The nanobody covered a surface of a Terrabacteria group glutaredoxin made largely of loops, where exposed backbone and a methionine lay between charged residues.

Target sequence: MTTTTAHEFADPASIVVYGVDTCEDTTRAREHLTAVGRDFRYVRLDEETGTRQRLHDAGWMATPVVVTPAGELHVEPSDEILDEIVAATAD

Starting nanobody: QVQLVESGGGPVEAGGSLRLSCAASGRTSSILLMAWFRQAPGKEREFLSVLPYRHDPFSIADSVKGRFTMSRDPAKITVYLQMNGLKPEDTAVYYCAALENGEYISRRNSESYDDWGQGTQVTVSS

This is the structural model for those sequences.
Amino acid sequence: MTTTTAHEFADPASIVVYGVDTCEDTTRAREHLTAVGRDFRYVRLDEETGTRQRLHDAGWMATPVVVTPAGELHVEPSDEILDEIVAATAD
Amino acid sequence: QVQLVESGGGPVEAGGSLRLSCAASGRTSSILLMAWFRQAPGKEREFLSVLPYRHDPFSIADSVKGRFTMSRDPAKITVYLQMNGLKPEDTAVYYCAALENGEYISRRNSESYDDWGQGTQVTVSS
């Protein structure tokens, strides 16, 4: 489990998933959040190349990256971690 | 150009242990990530583990968490996969992979990796 605070990548209104459609782990994370009924904002890093560069400059190269409204950043979160994020985050 | 050579595979009984090694040579300073994958007969290549890089942490697949441990020799460009509590379903060819390109889809996707070893066979009997 890796948690870091990164408010510059947070949206106070939503869980944000940064990733790409060709990443199986990005798809798994999005499908899991959908299955548990949690809305989220999906940022496609292959379209939002400036955002991808900002993540890379800050040291995060892997996808998905999931950021909570409070600014907690999770790299490649498991379904168990996603459940913890959902439980800790008001909908 | 990077060359990777896996070793340490072989037959082992269920419940046993093996330690795999992957030695890198050539332009090893260009390596950003080193990872282990495996491929069982008739299945897709499966991610196992990857060392941390920058803020991206160590990662290990749930299917082997608690049983497999990846490590690195700090004096050499050599990575290891310690495999404990082996099961027949762990039977596969085990591959070491390296990423040199700074752009990738994900660390857990085999398509992200530029360099691959020939693999070492692990066969776990009942």

The structures were modeled, and every effect on binding is a prediction drawn from them, not a measurement. Numbering is sequential along each chain and follows no antibody scheme. Each nanobody mutant was made from, and compared with, the best design so far, called the template.

## Mutant 1

With serine in place of both His55 and Tyr104, computed binding went down sharply. In CDR2, His55 had hydrogen-bonded to the target backbone at Ala58 and Gly59, while Tyr104 in CDR3 had covered target Met61 and Ala62. Serine offers much less packing surface than either ring, but the mutant had no reliable pose, and neither substitution could be singled out.

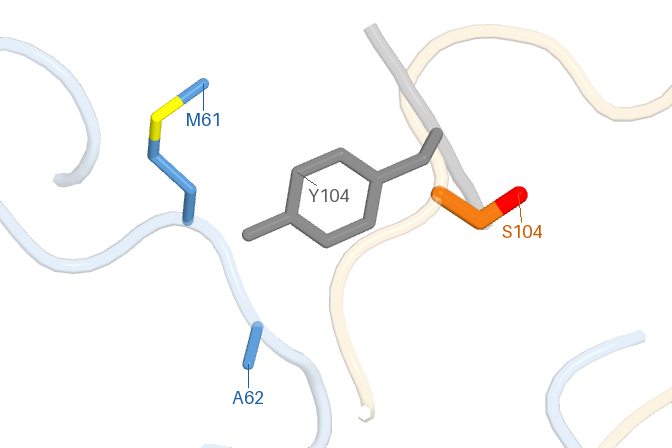
Serine (orange) in place of Tyr104 (gray), beside target Met61 and Ala62 (blue). In every panel, a dashed line is a polar contact in that particular model; the description keeps to bonds found in a majority of the models.

## Mutant 2

Asparagine in place of Ser106 and serine in place of Arg107 were predicted to diminish binding greatly. Ser106 had touched target Cys23, and Arg107 had rested on target Ala62 while forming a salt bridge with Glu76. No convincing complex emerged, perhaps because short, neutral serine could not sustain that charge pair.

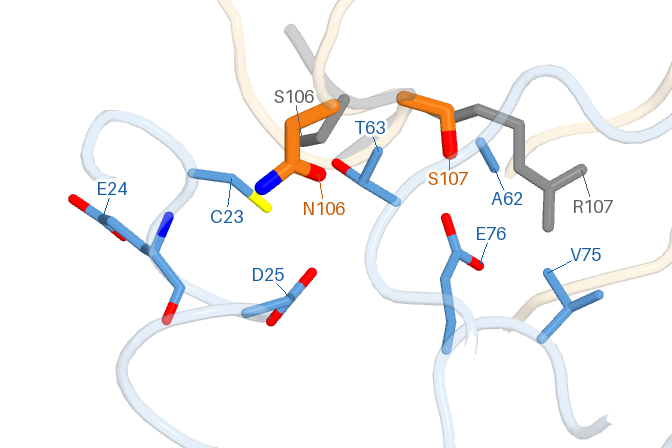
Asparagine at 106 and serine at 107, overlaid on the template pose near target Cys23, Ala62 and Glu76.

## Mutant 3

The mutant with aspartate in place of Gly102 and tyrosine in place of Ile105 came out ahead in the prediction. Both original residues had only grazed the target. Asp102 now packed against target Met61, while Tyr105 reached target Val20, Asp46, Arg52 and Thr63 and hydrogen-bonded to Thr63 through its backbone.

The broad aromatic ring probably covered surface that isoleucine had left unused, although its effect was not separated from that of Asp102. Both substitutions entered the template.

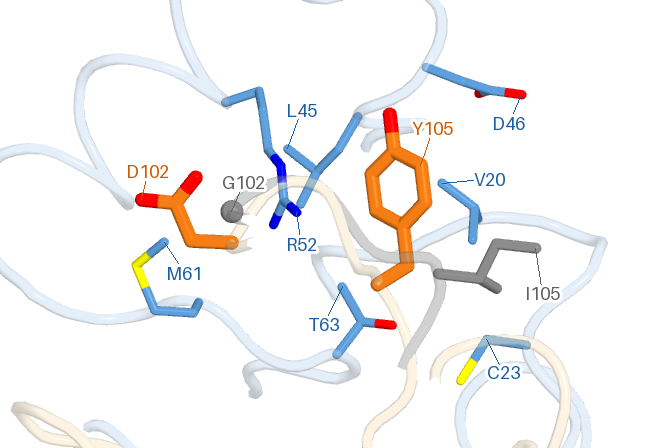
Aspartate at 102 and tyrosine at 105, with target Val20, Asp46, Arg52, Met61 and Thr63.

## Mutant 4

Tyrosine in place of Pro57, with histidine in place of Arg107, was computed to be highly unfavorable. Pro57 had fitted against target Thr2 and Val75, where tyrosine may have been too bulky. Histidine, shorter than arginine and mostly neutral, was also an unlikely salt-bridge partner for target Glu76. The pose was too uncertain to distinguish these explanations.

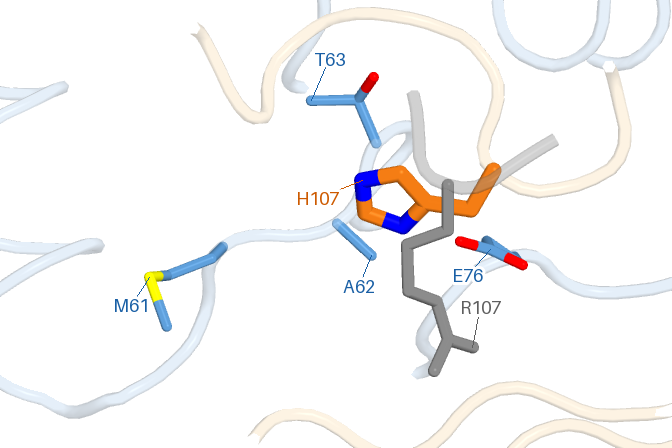
Histidine in place of Arg107, near target Ala62 and Glu76.

## Mutant 5

Aspartate in place of Tyr104 and methionine in place of Tyr105 left the mutant far behind in the prediction. The two tyrosines had together spanned target Met61, Ala62, Val20 and Arg52. Without them the nanobody could not be placed reliably, suggesting that a small acid and a flexible chain were poor replacements for two flat rings.

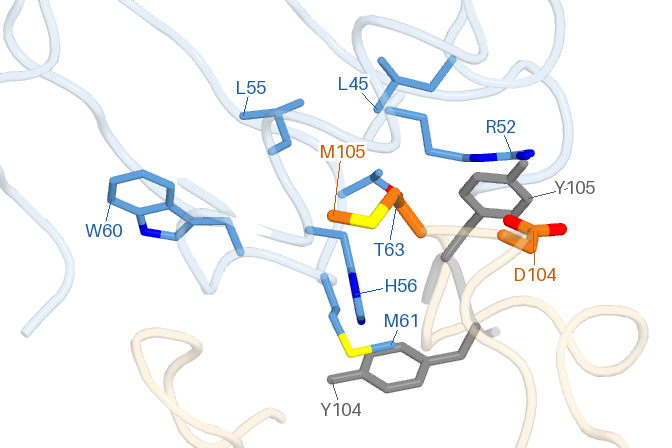
Aspartate at 104 and methionine at 105, near target Arg52, Met61 and Thr63.

## Mutant 6

With serine in place of His55 and leucine in place of Ser59, computed binding went up. Ser55 kept the hydrogen bonds to target Ala58 and Gly59 and the packing against Trp60, so the histidine ring appeared dispensable. The larger Leu59 lay against target Glu76, which serine had scarcely reached. Binder Asp56 also gained contact with target Trp60 and Val75, though it came near the like charge of Glu76.

Either substitution could have supplied the gain, and both were carried forward. Serine's acceptance at 55 also hinted that losing Tyr104 had been the problem in the first mutant.

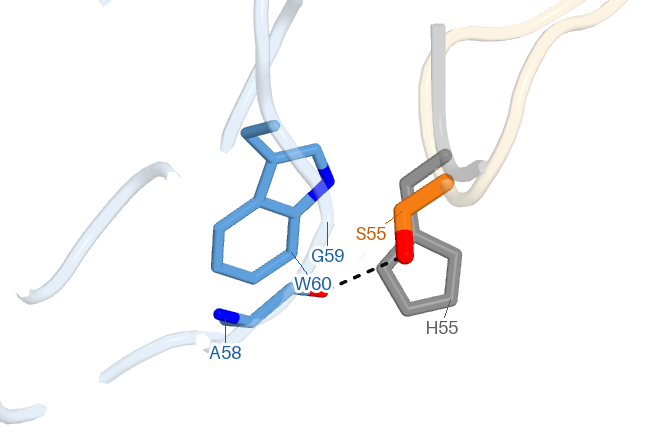
Serine in place of His55, beside target Ala58, Gly59 and Trp60.

## Mutant 7

A mutant bearing aspartate in place of Ser55 and lysine in place of Arg107 was predicted to bind far worse, and its pose was unresolved. Aspartate may have been repelled by backbone carbonyls around target Ala58 and Gly59. Lysine kept the positive charge, but may not have reproduced the way arginine lay against target Glu76.

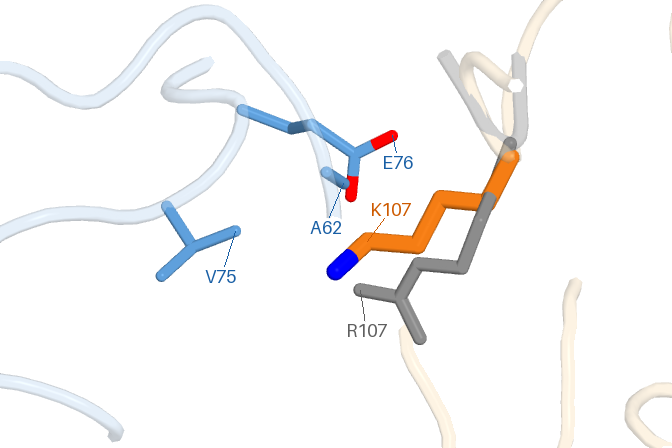
Lysine in place of Arg107, overlaid on the template pose near target Ala62, Val75 and Glu76.

## Mutant 8

Phenylalanine in place of Asp56 and aspartate in place of Tyr104 sent computed binding steeply down. Asp56 had hydrogen-bonded to the backbone of target Met61 and Ala62, which a phenylalanine side chain cannot do. Tyr104 had covered those same residues, so weakening two holds on one loop could explain why no dependable pose remained.

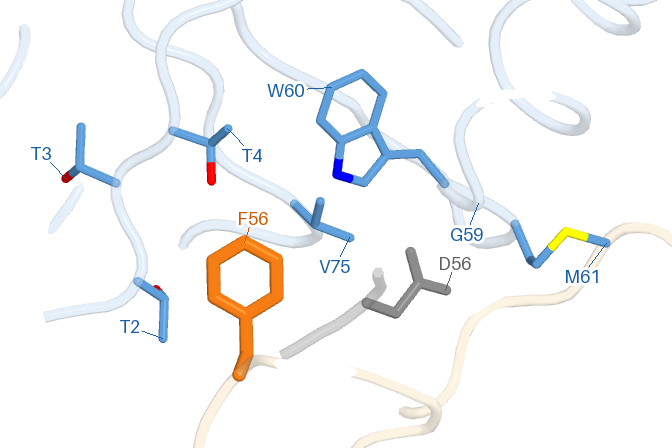
Phenylalanine in place of Asp56, overlaid on the template pose near target Trp60, Met61 and Val75.

## Mutant 9

Lysine in place of Ser55, together with histidine in place of Arg107, was predicted to diminish binding severely. A long cation replaced the small residue beside target Gly59 and Trp60, and target Glu76 again lost this arginine partner. Either change might have accounted for the poorly defined complex.

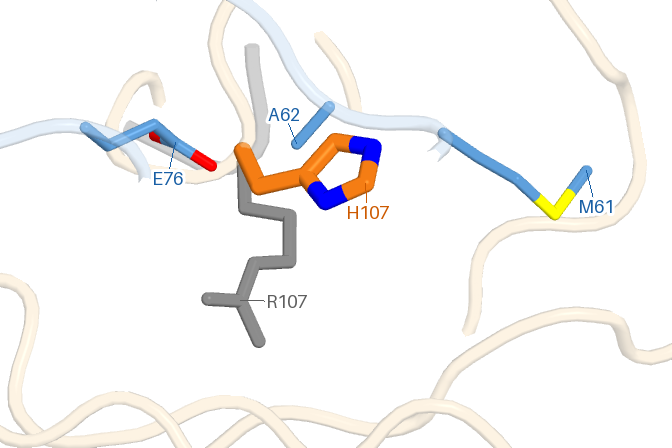
Histidine in place of Arg107, with target Met61, Ala62 and Glu76.

## Mutant 10

With leucine in place of Pro57 and serine in place of Asp102, the nanobody came out far behind in the prediction. Pro57 had met target Thr2 and Val75, and Asp102 target Met61, but the new contacts could not be established. Leucine preserves nonpolar character without proline's backbone constraint, so a looser CDR2 was one possible cause.

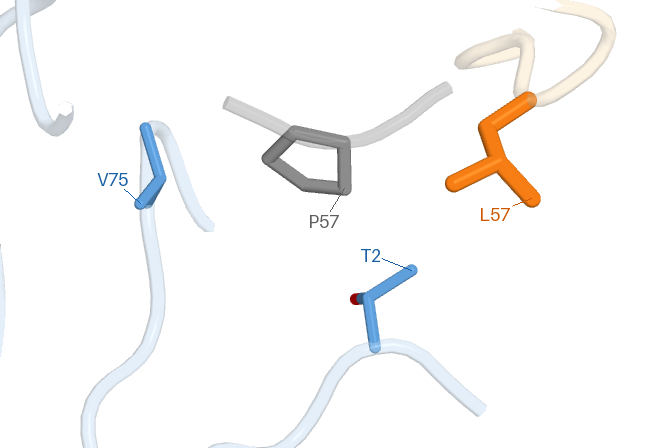
Leucine in place of Pro57, overlaid on the template pose beside target Thr2 and Val75.

## Mutant 11

The pairing of glycine in place of Ser55 and tryptophan in place of Arg107 was computed to be strongly unfavorable. Glycine removed the hydroxyl near target Ala58, and tryptophan offered bulk but no charge to target Glu76. Both losses were plausible causes, though no trustworthy pose was available to examine.

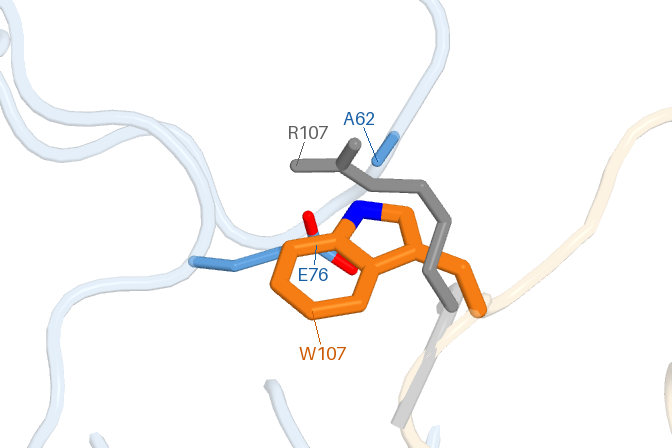
Tryptophan in place of Arg107, overlaid on the template pose near target Ala62 and Glu76.

## Mutant 12

Histidine in place of Pro57 and tyrosine in place of Arg107 gave a mutant predicted to bind much worse. Its placement was uncertain. The new rings presumably failed to replace proline's compact fit against target Val75, arginine's attraction to target Glu76, or both.

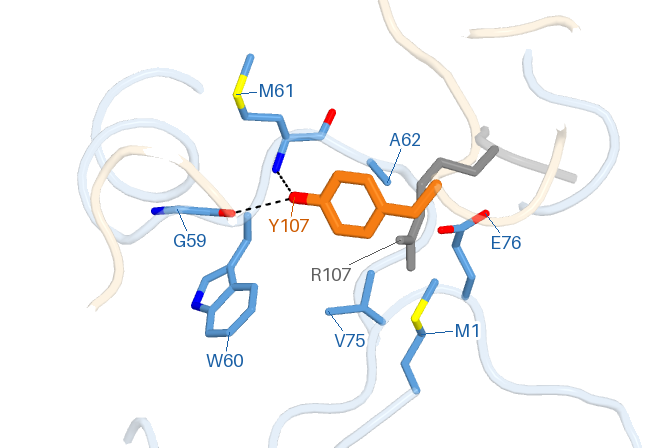
Tyrosine in place of Arg107, with target Met61, Ala62, Val75 and Glu76.

## Mutant 13

With leucine in place of Arg54 and serine in place of Asp56, computed binding dropped a long way. Both original residues had hydrogen-bonded to target backbone, Arg54 at His56 and Asp56 at Met61 and Ala62. Leucine's side chain has no donor and serine's has less reach than aspartate's, which may explain the lack of a clear binding mode.

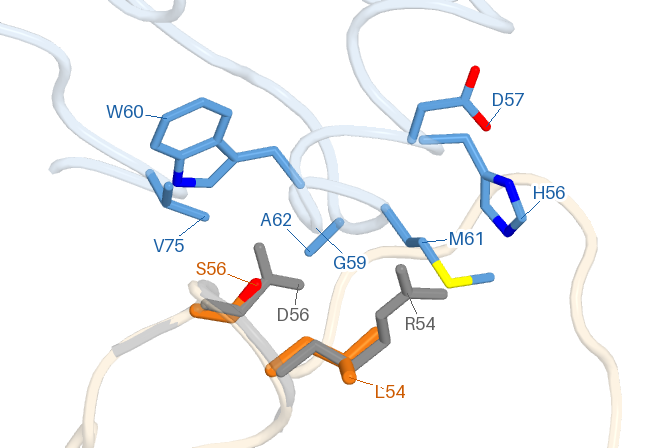
Leucine at 54 and serine at 56, near target His56, Gly59, Met61 and Ala62.

## Mutant 14

Valine in place of Asp56 and tyrosine in place of Pro57 put the mutant far behind in the prediction, with no settled pose. Valine could not accept aspartate's hydrogen bonds from target Met61 and Ala62, and tyrosine may have crowded target Thr2 and Val75.

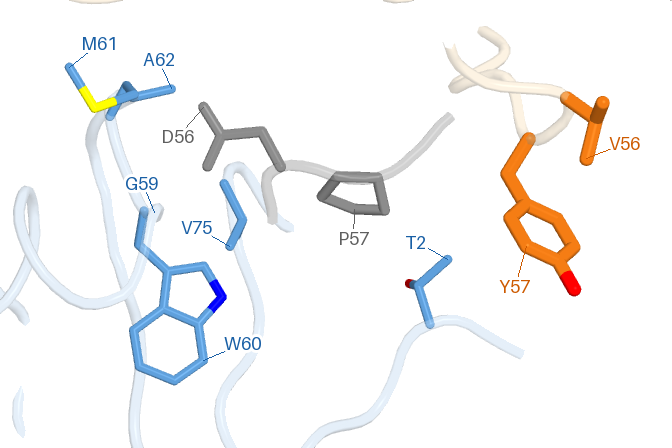
Valine at 56 and tyrosine at 57, overlaid on the template pose near target Thr2, Met61, Ala62 and Val75.

## Mutant 15

Asparagine in place of Tyr105 and phenylalanine in place of Arg107 were computed to be very unfavorable. In this template, Tyr105 had lain against target Val20, Cys23 and Arg52 and hydrogen-bonded to the last. Asparagine probably covered less of that patch, and phenylalanine could form no salt bridge with target Glu76, but the complex was too uncertain to inspect.

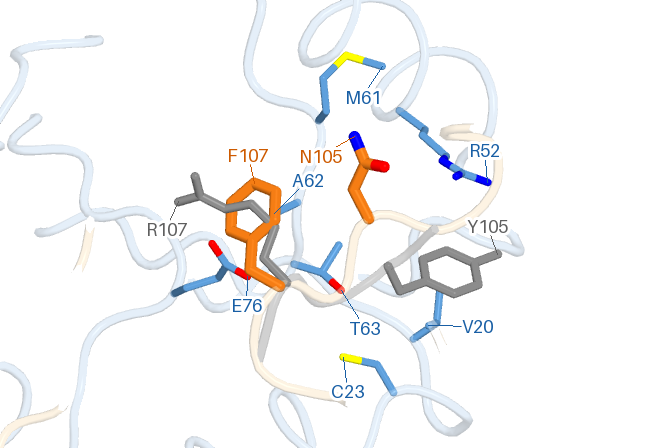
Asparagine at 105 and phenylalanine at 107, overlaid on the template pose near target Val20, Arg52 and Glu76.

## Mutant 16

With histidine in place of both Tyr53 and Arg108, the nanobody was predicted to bind worse. Tyr53 had packed against target Met61, which His53 merely brushed. Arg108 had formed a salt bridge with target Asp25 and also contacted Glu76, whereas His108 only touched and hydrogen-bonded to Asp25. Binder Asp56 and Pro57 lost some packing too, so the decline may have reflected several small losses.

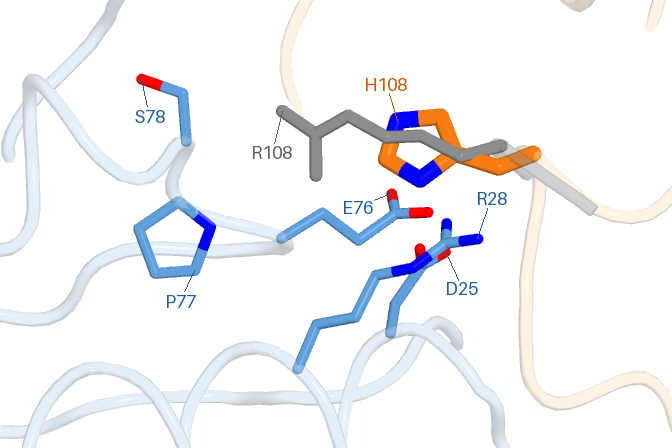
Histidine in place of Arg108, near target Asp25, Arg28 and Glu76.

## The resulting design

Mutant 6 was the best overall, with a confidently modeled interface, and was predicted to bind far better than the starting nanobody. It carried Ser55, Leu59, Asp102 and Tyr105.

Final sequence: QVQLVESGGGPVEAGGSLRLSCAASGRTSSILLMAWFRQAPGKEREFLSVLPYRSDPFLIADSVKGRFTMSRDPAKITVYLQMNGLKPEDTAVYYCAALENDEYYSRRNSESYDDWGQGTQVTVSS

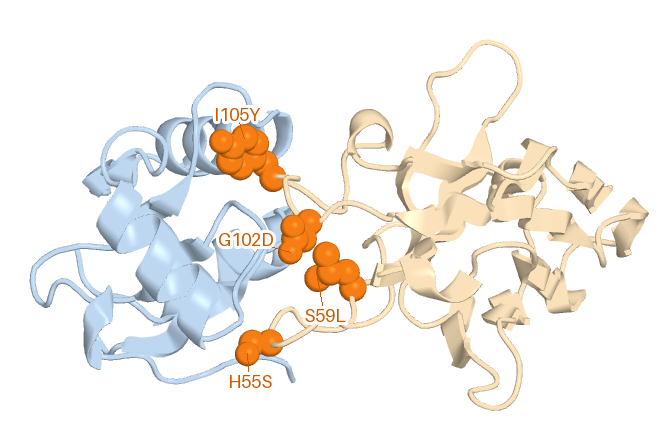
The final complex, with the target pale blue, the nanobody pale orange and the substituted side chains as orange spheres.

Because substitutions came in pairs, preferences at single positions remain inferences. The predictions favored a binder that held the target loop from Gly59 to Thr63 with both CDR2 and CDR3. In CDR2, this meant hydrogen-bonding side chains facing target backbone (Arg54, Ser55 and Asp56), a compact proline at 57 and leucine at 59. Tyrosines at binder positions 53, 104 and 105 supplied broad packing, with Asp102 alongside, while arginines at 107 and 108 paired with target Glu76 and Asp25, respectively.

The changes to avoid, by these predictions, were removing the aromatic rings at 104 and 105, giving up aspartate at 56, enlarging Pro57 and placing a charge at 55. Every mutant that replaced Arg107, even with lysine, was also computed to bind far worse.